# Mutating a minibinder against a DUF6933 domain-containing protein

The target is a DUF6933 domain-containing protein from Echinicola jeungdonensis.

Target sequence: MKKIIIKGYFMANIYCTKKLEKLIGKKNMAANPSENLLGNWNANIFTFKQRKCLILVNEETYYSVLFLDVLKADILNFHHLFYERLIEQLTYDHIHFPHEYSPKILNDLQPIFLPTNNNRRILGVMNQFISDTVFHIDYFFEGKLADVDVSFINNKLTTDLVKALMVKGEGDTWTNGQPITAMKTKISECCHP

Starting binder: DRDRDRDREHDREIQRFLDRFRNIRQFLVGAIETGNEIGIAIAIRIFARLFRLFRRFLRRIRQ

Predicted starting complex, target first:
Amino acid sequence: MKKIIIKGYFMANIYCTKKLEKLIGKKNMAANPSENLLGNWNANIFTFKQRKCLILVNEETYYSVLFLDVLKADILNFHHLFYERLIEQLTYDHIHFPHEYSPKILNDLQPIFLPTNNNRRILGVMNQFISDTVFHIDYFFEGKLADVDVSFINNKLTTDLVKALMVKGEGDTWTNGQPITAMKTKISECCHP
Amino acid sequence: DRDRDRDREHDREIQRFLDRFRNIRQFLVGAIETGNEIGIAIAIRIFARLFRLFRRFLRRIRQ
């Protein structure tokens, strides 16, 4: 039997905004980050038509994952919701984990919520992404949250250009500034050490 | 022609749905091959949601 051994654990460290900390409560938060495979995330909560929504943004890739119309109870028991939406969005975006990593992702990619790390750059991007999400829901689905194709809306964020990802290369070349591209690279690097 | 342009847009959207079904199927196959029961359950939930979206789309595009 051939076994692939991956060093460390695949936790999702999720740094909260102050607003999200207040909703989750300190007793439901971890004190310290854990080792992770996909890097750290920042999360914020926002409201659309009196329904709670959550957005996570990856600190390295700026890849976003949207969670529309969620309950507090879903956030407090986040493991399956996180994995489901992450997989749904990755597959929508044509980002594939090798099959040998699927059980590892489930068992090791457990989300933990952490107090804010005050990452102002990510906070700015999250606020822009939240604004864009509201606009897209109104524009494409007439504000009818129950009818929204969340993966379609989320893809508008993952294919957007983010200045922090745009780096001038040698000569006049520029890197692609899209979170989807950065996330493809991150996952490829994690799976082929 | 407006009707032909609308039909082409519908065809592209149908192809995007079919592509999404294919991608979730590939994930489901991987989950089955590795005995990942949680992954199987998640793939089934994603299939169900995608199917509802697709049916709603098909109802909208009649002409």

All structures and binding outcomes here are computed predictions, and none has been tested by experiment.

## p.Phe27Met, p.Arg45His and p.Leu53Asn

With p.Phe27Met, p.Arg45His and p.Leu53Asn, predicted affinity falls sharply from that of the starting binder, which remains the parent. In helix 1, Met27 still rests against target Ile87. In helix 2, Asn53 still lies against target Asp149, while His45 offers target Glu84 a hydrogen bond where arginine made a salt bridge. Binder Asn23 also loses its bond to the target Thr91 backbone. Weaker charge pairing and the missing aromatic ring could both contribute.

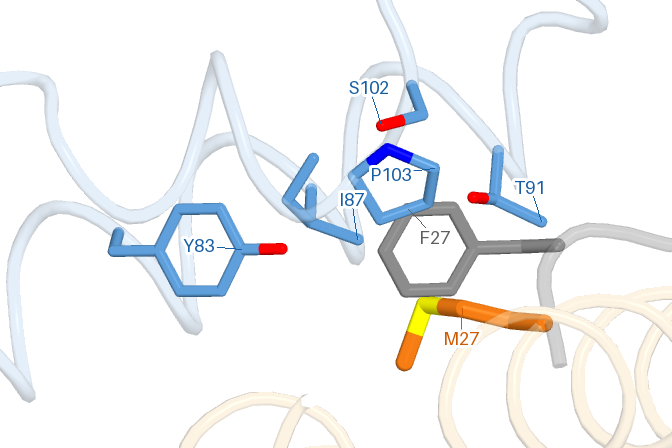
Close-up of p.Phe27Met near target Ile87 and Thr91, with the old side chain gray, the new one orange and target residues blue. These views use one predicted model apiece and draw its polar contacts as dashes; some don't hold up in repeat predictions, and the text doesn't count them.

## p.Arg20Met, p.Glu33Ala and p.Arg56Glu

The mutant carrying p.Arg20Met, p.Glu33Ala and p.Arg56Glu ranks far lower and is dropped. Met20, in helix 1, packs against target Thr91, Tyr92 and His94 but cannot keep arginine's salt bridge to Asp149. Glu56, in helix 2, loses contact with target Asp147, plausibly through repulsion, and Ala33 gives up a marginal touch on target His99. The binder shifts, apparently missing its positive charges beside these aspartates.

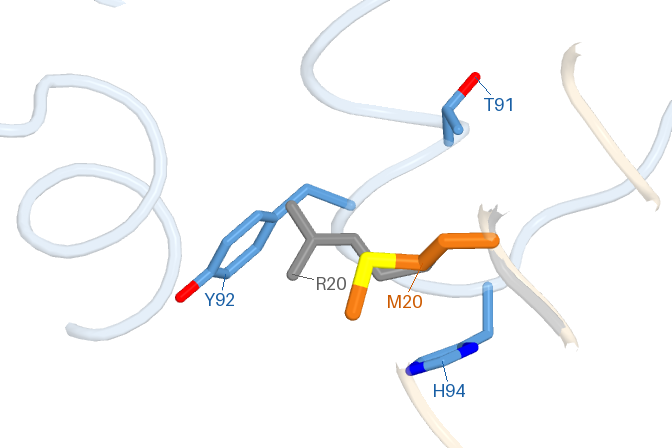
p.Arg20Met near target Thr91, Tyr92 and His94, with the old binder laid onto the new pose.

## p.Thr34Ser

p.Thr34Ser leaves predicted affinity about the same, and the parent stays. Thr34, in helix 1, only grazes target Pro103, and serine makes no consistent contact, so the missing methyl group seems to matter little here.

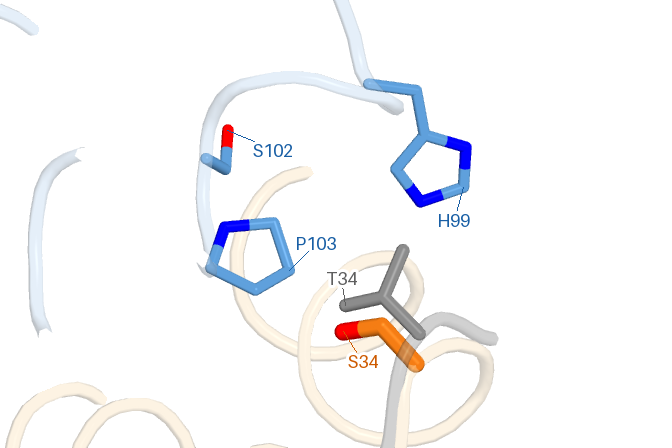
p.Thr34Ser near target His99, Ser102 and Pro103.

## p.Ile38Tyr, p.Gly39Ala and p.Ile42Val

Predicted affinity rises with p.Ile38Tyr, p.Gly39Ala and p.Ile42Val, and this mutant becomes the parent. All three lie in helix 2. Where Ile38 hardly reached target His80, tyrosine hydrogen-bonds to it and packs against both His80 and Tyr83. Ala39 adds a light touch on target Tyr83, and Val42 keeps isoleucine's packing against target Tyr83 and Glu84. The ring is an attractive explanation, but alanine also favors a helix more than glycine does, and the effects cannot be separated.

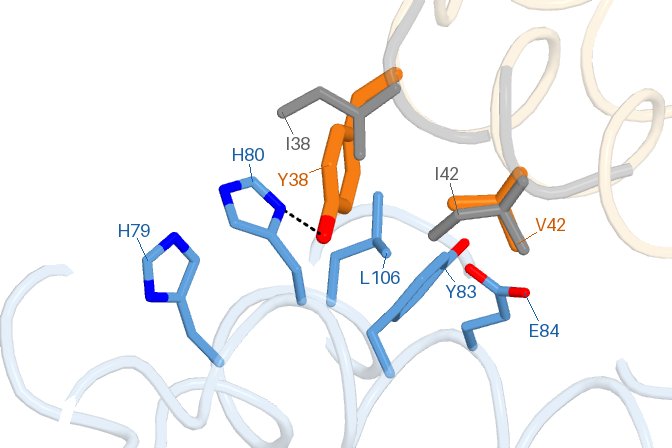
p.Ile38Tyr and p.Ile42Val near target His80, Tyr83 and Glu84.

## p.Gly30Ala, p.Val42Ile and p.Ile46Met

Combining p.Gly30Ala, p.Val42Ile and p.Ile46Met gives a mutant that ranks lower and is not kept. Ala30 skims target His99 as glycine did, and Ile42 has the same partners as valine. The clearest change is in helix 2, where Ile46 spanned target Glu84, Ile87 and Glu88 but methionine reaches only Glu88. A branched side chain may fill this spot better than a flexible one.

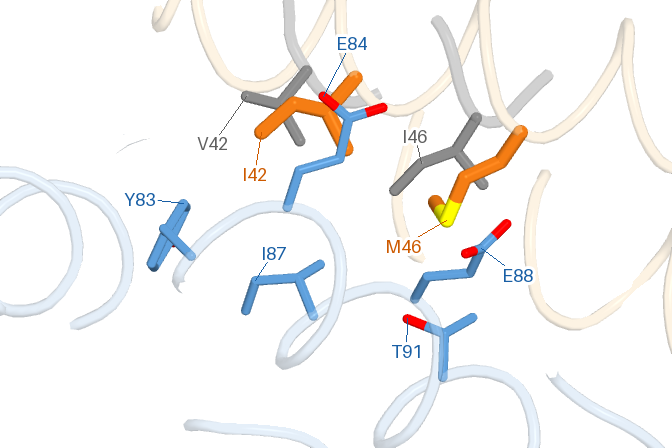
p.Ile46Met and p.Val42Ile near target Tyr83, Glu84, Ile87 and Glu88.

## p.Tyr38Phe

p.Tyr38Phe ranks level with the parent, which is retained. Phenylalanine loses the hydrogen bond to target His80 but still packs against His80 and Tyr83, and now His79 too. The tyrosine hydroxyl therefore looks dispensable.

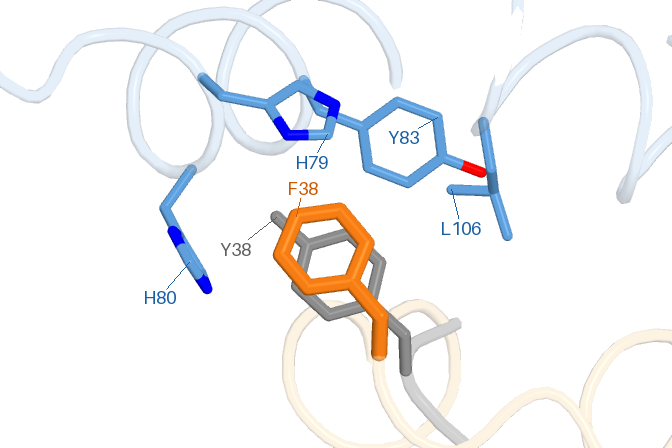
p.Tyr38Phe among target His79, His80, Tyr83 and Leu106.

## p.Glu33Ile

Predicted affinity holds steady with p.Glu33Ile, so the parent stands. Glu33, in helix 1, merely brushes target His99, and isoleucine finds no lasting partner. This position appears too peripheral for its charge to count for much.

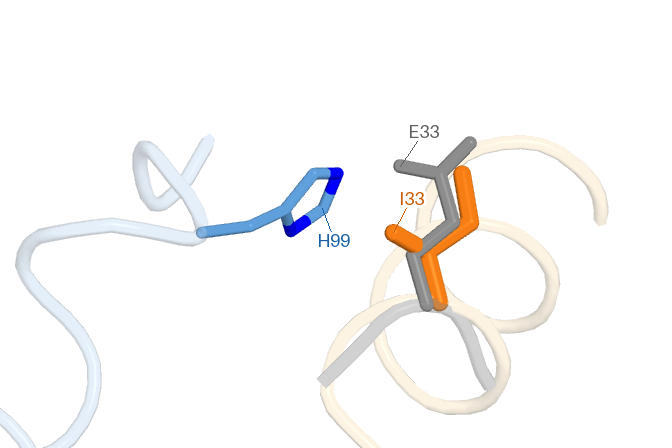
p.Glu33Ile near target His99.

## p.Tyr38Leu

With p.Tyr38Leu, predicted affinity is essentially unchanged, and tyrosine stays. Leucine gives up the hydrogen bond but packs against target His80, Tyr83 and Asn107, while binder Asn36 gains a bond to the target Pro103 backbone. Even aromaticity seems optional at position 38, provided the side chain reaches this surface.

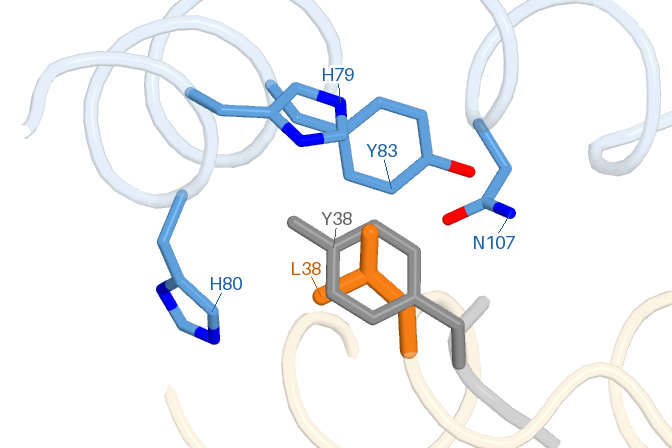
p.Tyr38Leu near target His80, Tyr83 and Asn107.

## p.Arg20Gln, p.Asn23Arg and p.Ile24Asn

The helix 1 mutations p.Arg20Gln, p.Asn23Arg and p.Ile24Asn decrease predicted affinity steeply and are discarded. Gln20 keeps the packing against target Tyr92 but loses the salt bridge to Asp149. Arg23 preserves asparagine's hydrogen bonds to target His94 and the Thr91 backbone, though its packing moves from Thr91 and His96 to His94. Position 24 only grazes target Thr91 either way. The lost salt bridge is a likely contributor, and a new arginine one turn away does not replace it.

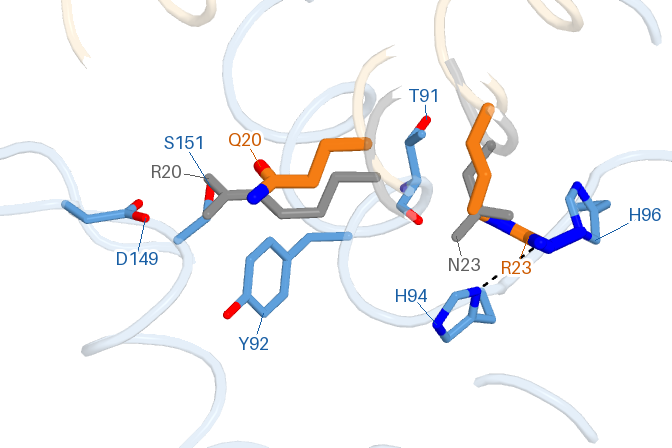
p.Asn23Arg and p.Arg20Gln near target Thr91, Tyr92, His94 and Asp149.

## p.Gly30Glu

The p.Gly30Glu mutant ranks about the same as the parent and is not adopted. From helix 1, glutamate packs against target His99, which glycine scarcely touched, and hydrogen-bonds to Ser102. The cost of ordering and desolvating a long, charged side chain may cancel the benefit of these contacts.

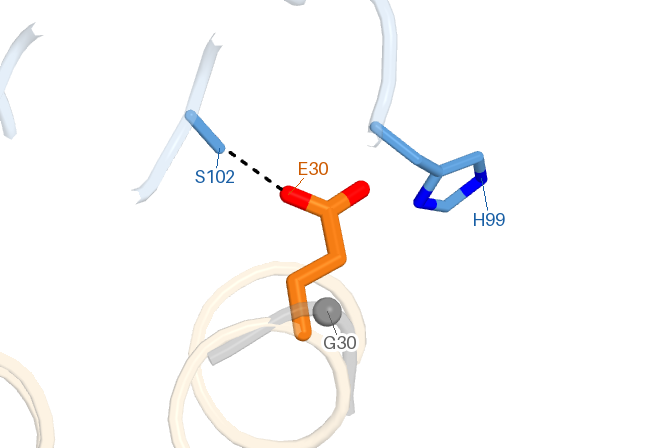
p.Gly30Glu beside target His99 and Ser102.

## p.Thr34Ser in the Tyr38 background

Made in the current parent, p.Thr34Ser increases predicted affinity and is carried forward. Serine, like threonine, only brushes target His99, so the difference lies elsewhere. The backbones of binder Phe27 and Ala31 now hydrogen-bond to His99, and Phe27 packs against it, while binder Tyr38 loses its bond to target His80. The smaller side chain may let helix 1 settle against the His99 loop. Since the same mutation was neutral in the starting binder, its effect seems to depend on the helix 2 mutations.

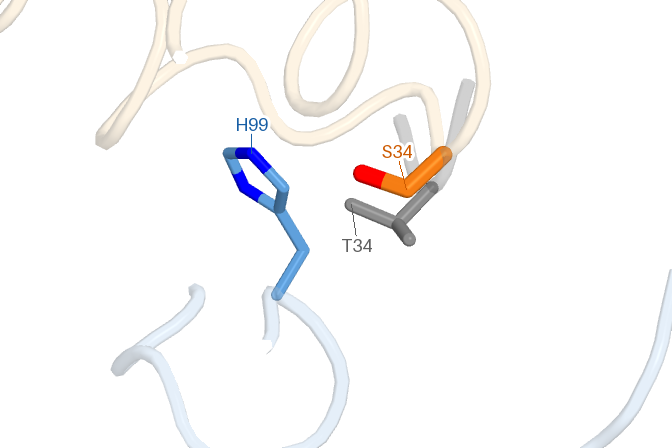
p.Thr34Ser beside target His99.

## p.Arg22Asn, p.Ala39Ile and p.Leu53His

Predicted affinity falls with p.Arg22Asn, p.Ala39Ile and p.Leu53His, leaving the parent in place. Position 22 has no stable target contact either way, and His53 lies against target Asp149 as leucine did. Ile39 packs against target Tyr83, Pro103 and Asn107, where alanine only touched Tyr83 lightly. However, binder Phe27 and Ala31 lose their hold on target His99, so the added bulk may wedge helix 1 away from that loop.

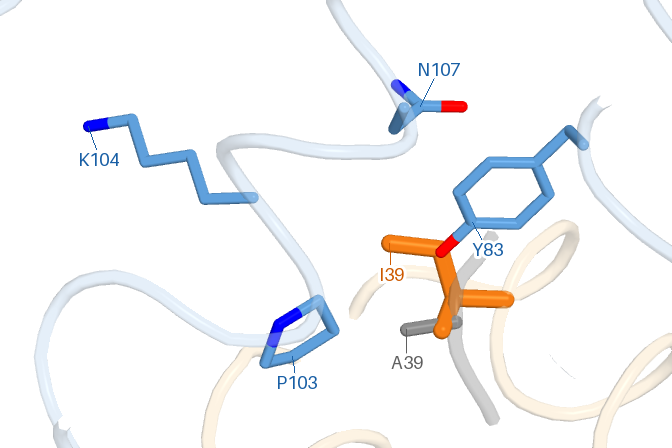
p.Ala39Ile near target Tyr83, Pro103 and Asn107.

## p.Phe27Arg, p.Asn36Gln and p.Ile46Tyr

Together, p.Phe27Arg, p.Asn36Gln and p.Ile46Tyr rank far below the parent and are rejected. No reliable binding pose emerges, so only the old contacts can guide us. Phe27 and Ile46 both pack against target Ile87, a hydrophobic spot that a charge or a bulky phenol might disrupt. Asn36, in the binder's loop, bonds to the target Pro103 backbone and packs against Lys104, an arrangement that the longer glutamine may not reproduce.

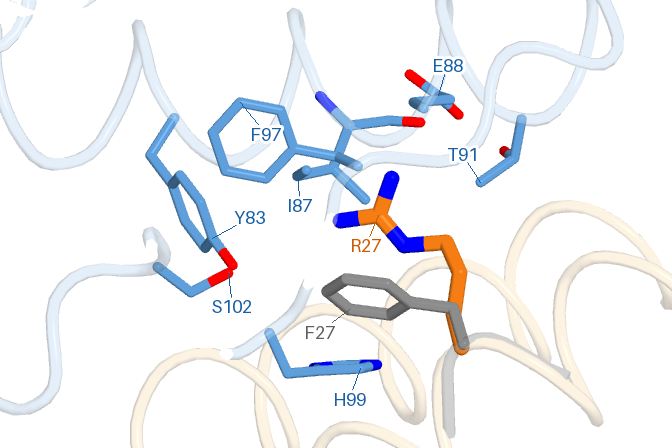
p.Phe27Arg near target Ile87, Thr91 and His99, with the mutant laid onto the parent's pose.

## p.Phe27His, p.Tyr38Ile and p.Arg49Glu

A large drop in predicted affinity follows p.Phe27His, p.Tyr38Ile and p.Arg49Glu, and none is kept. Again the pose is uncertain. In the parent, Arg49 in helix 2 forms salt bridges with target Glu84 and Glu88, which glutamate would be expected to repel. Histidine is also a more polar partner for target Ile87, and isoleucine may not match tyrosine's packing against target Tyr83, Pro103 and Leu106.

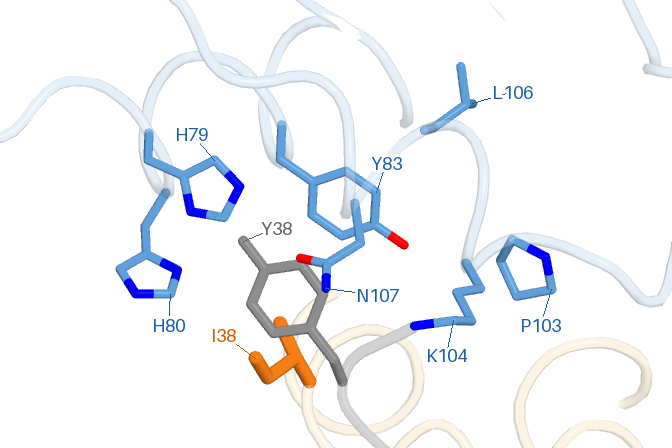
p.Tyr38Ile near target Tyr83, Pro103 and Leu106.

## p.Tyr38Gln, p.Arg49Glu and p.Arg56Tyr

The helix 2 combination p.Tyr38Gln, p.Arg49Glu and p.Arg56Tyr ranks much lower, so the parent continues. Gln38 only skims the target around Tyr83, and Glu49 hardly reaches target Glu88, with the salt bridges gone. Tyr56 loses arginine's hydrogen bond to the target Asp147 backbone. Binder Phe27 and Ala31 also release target His99. With so much loosened at once, no single mutation can take the blame.

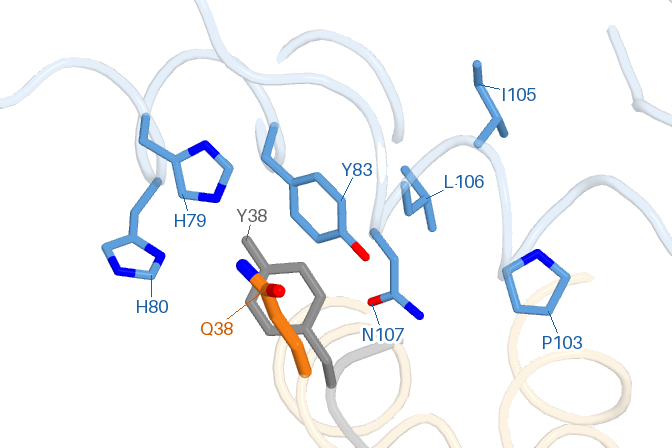
p.Tyr38Gln near target His79, His80, Tyr83 and Asn107.

## p.Asn23His, p.Ala31Ser and p.Arg49Leu

With p.Asn23His, p.Ala31Ser and p.Arg49Leu, predicted affinity decreases markedly, and the mutant is set aside. His23 packs against target Thr91, His94 and His96, but trades asparagine's hydrogen bonds for a bond to His96. The binder shifts, and both Ser31 and Phe27 lose target His99. Leu49 merely grazes target Glu88, which suggests that removing the positive charge may be costly even without reversing it.

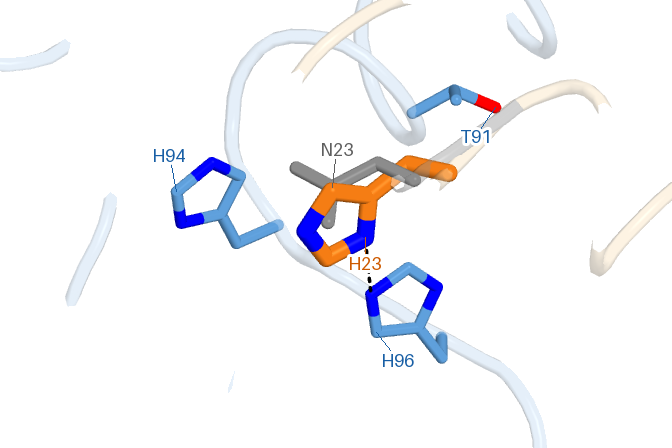
p.Asn23His near target Thr91, His94 and His96.

## p.Asn23Tyr, p.Ser34Thr and p.Leu53Lys

The mutant with p.Asn23Tyr, p.Ser34Thr and p.Leu53Lys ranks lower and is not carried forward. Tyr23 packs against target His94 and His96 without asparagine's hydrogen bonds. Lys53 gains a salt bridge to target Asp149, but binder Arg20 loses its own as the pose shifts, so one charge pair just replaces another. Thr34 makes no lasting contact and binder Phe27 leaves target His99, consistent with serine favoring that arrangement.

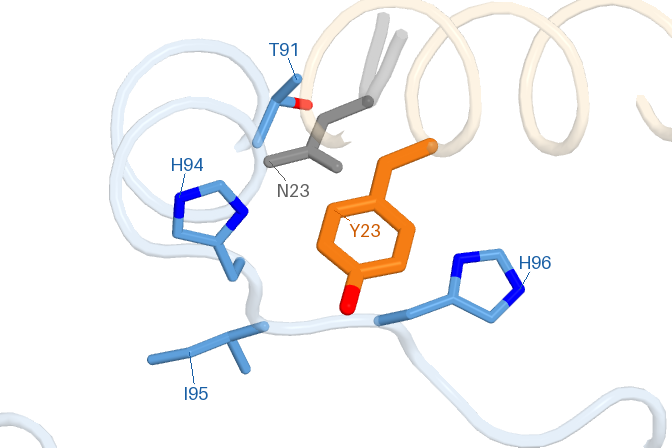
p.Asn23Tyr near target Thr91, His94 and His96.

## p.Arg20Gln, p.Asn23Arg and p.Arg49Trp

Predicted affinity falls a long way with p.Arg20Gln, p.Asn23Arg and p.Arg49Trp, and the parent is retained. The mutant has no dependable pose. It removes the arginines that pair with target Asp149, Glu84 and Glu88, and replaces the compact asparagine at target Thr91 and His94. Neither glutamine nor tryptophan can supply the missing charge, which probably explains much of the loss.

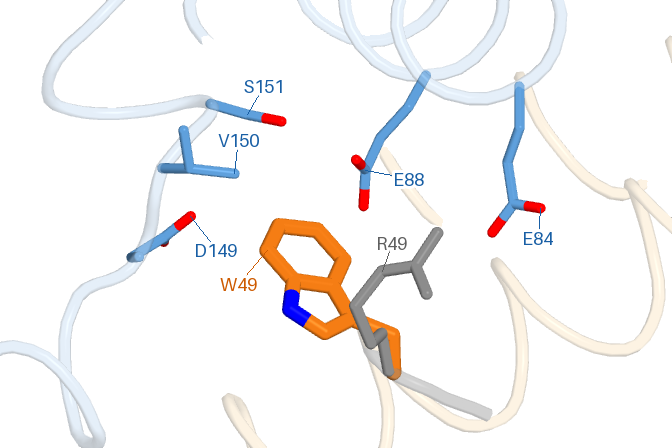
p.Arg49Trp near target Glu84, Glu88 and Asp149, with the mutant laid onto the parent's pose.

## What this target wants from a binder

The best design overall carries p.Thr34Ser, p.Ile38Tyr, p.Gly39Ala and p.Ile42Val. It ranks higher than the starting binder, and its interface is predicted with confidence.

Final binder: DRDRDRDREHDREIQRFLDRFRNIRQFLVGAIESGNEYAIAVAIRIFARLFRLFRRFLRRIRQ

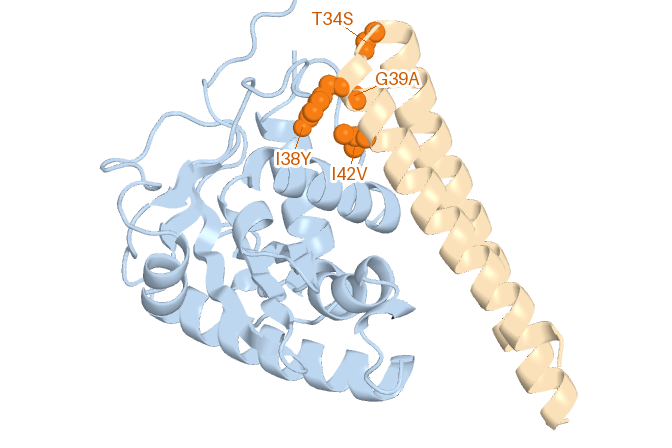
The final complex, with the target pale blue, the binder pale orange and side chains that differ from the start as orange spheres.

The predictions favor positive charge facing the target's acidic residues: binder Arg45 at Glu84, Arg49 at Glu84 and Glu88, Arg20 at Asp149, and Arg56 at the Asp147 backbone. Every mutant lacking one of these arginines ranks far lower, although each carries other mutations too.

They also favor hydrophobic packing, with binder Phe27 and Ile46 against target Ile87, and Val42 against Tyr83 and Glu84. Position 38 suits a sizeable side chain reaching target Tyr83; tyrosine, phenylalanine and leucine ranked alike before Ser34 was introduced. No mutant replacing binder Leu53, beside target Asp149, matched its parent.

Along the target's loops, compact residues appear preferable. Binder Asn23 hydrogen-bonds to target His94 and the Thr91 backbone, and Asn36 to the Pro103 backbone. Ser34, alongside a small Ala39, seems to let the backbones of Phe27 and Ala31 engage target His99. Binder positions 30 and 33 tolerated single mutations without benefit.

The predictions argue against neutralizing or reversing the interface arginines, putting polar groups against target Ile87, and enlarging binder residues 23, 34 or 39 in this design. Extra contacts may not pay if they displace the ones already there.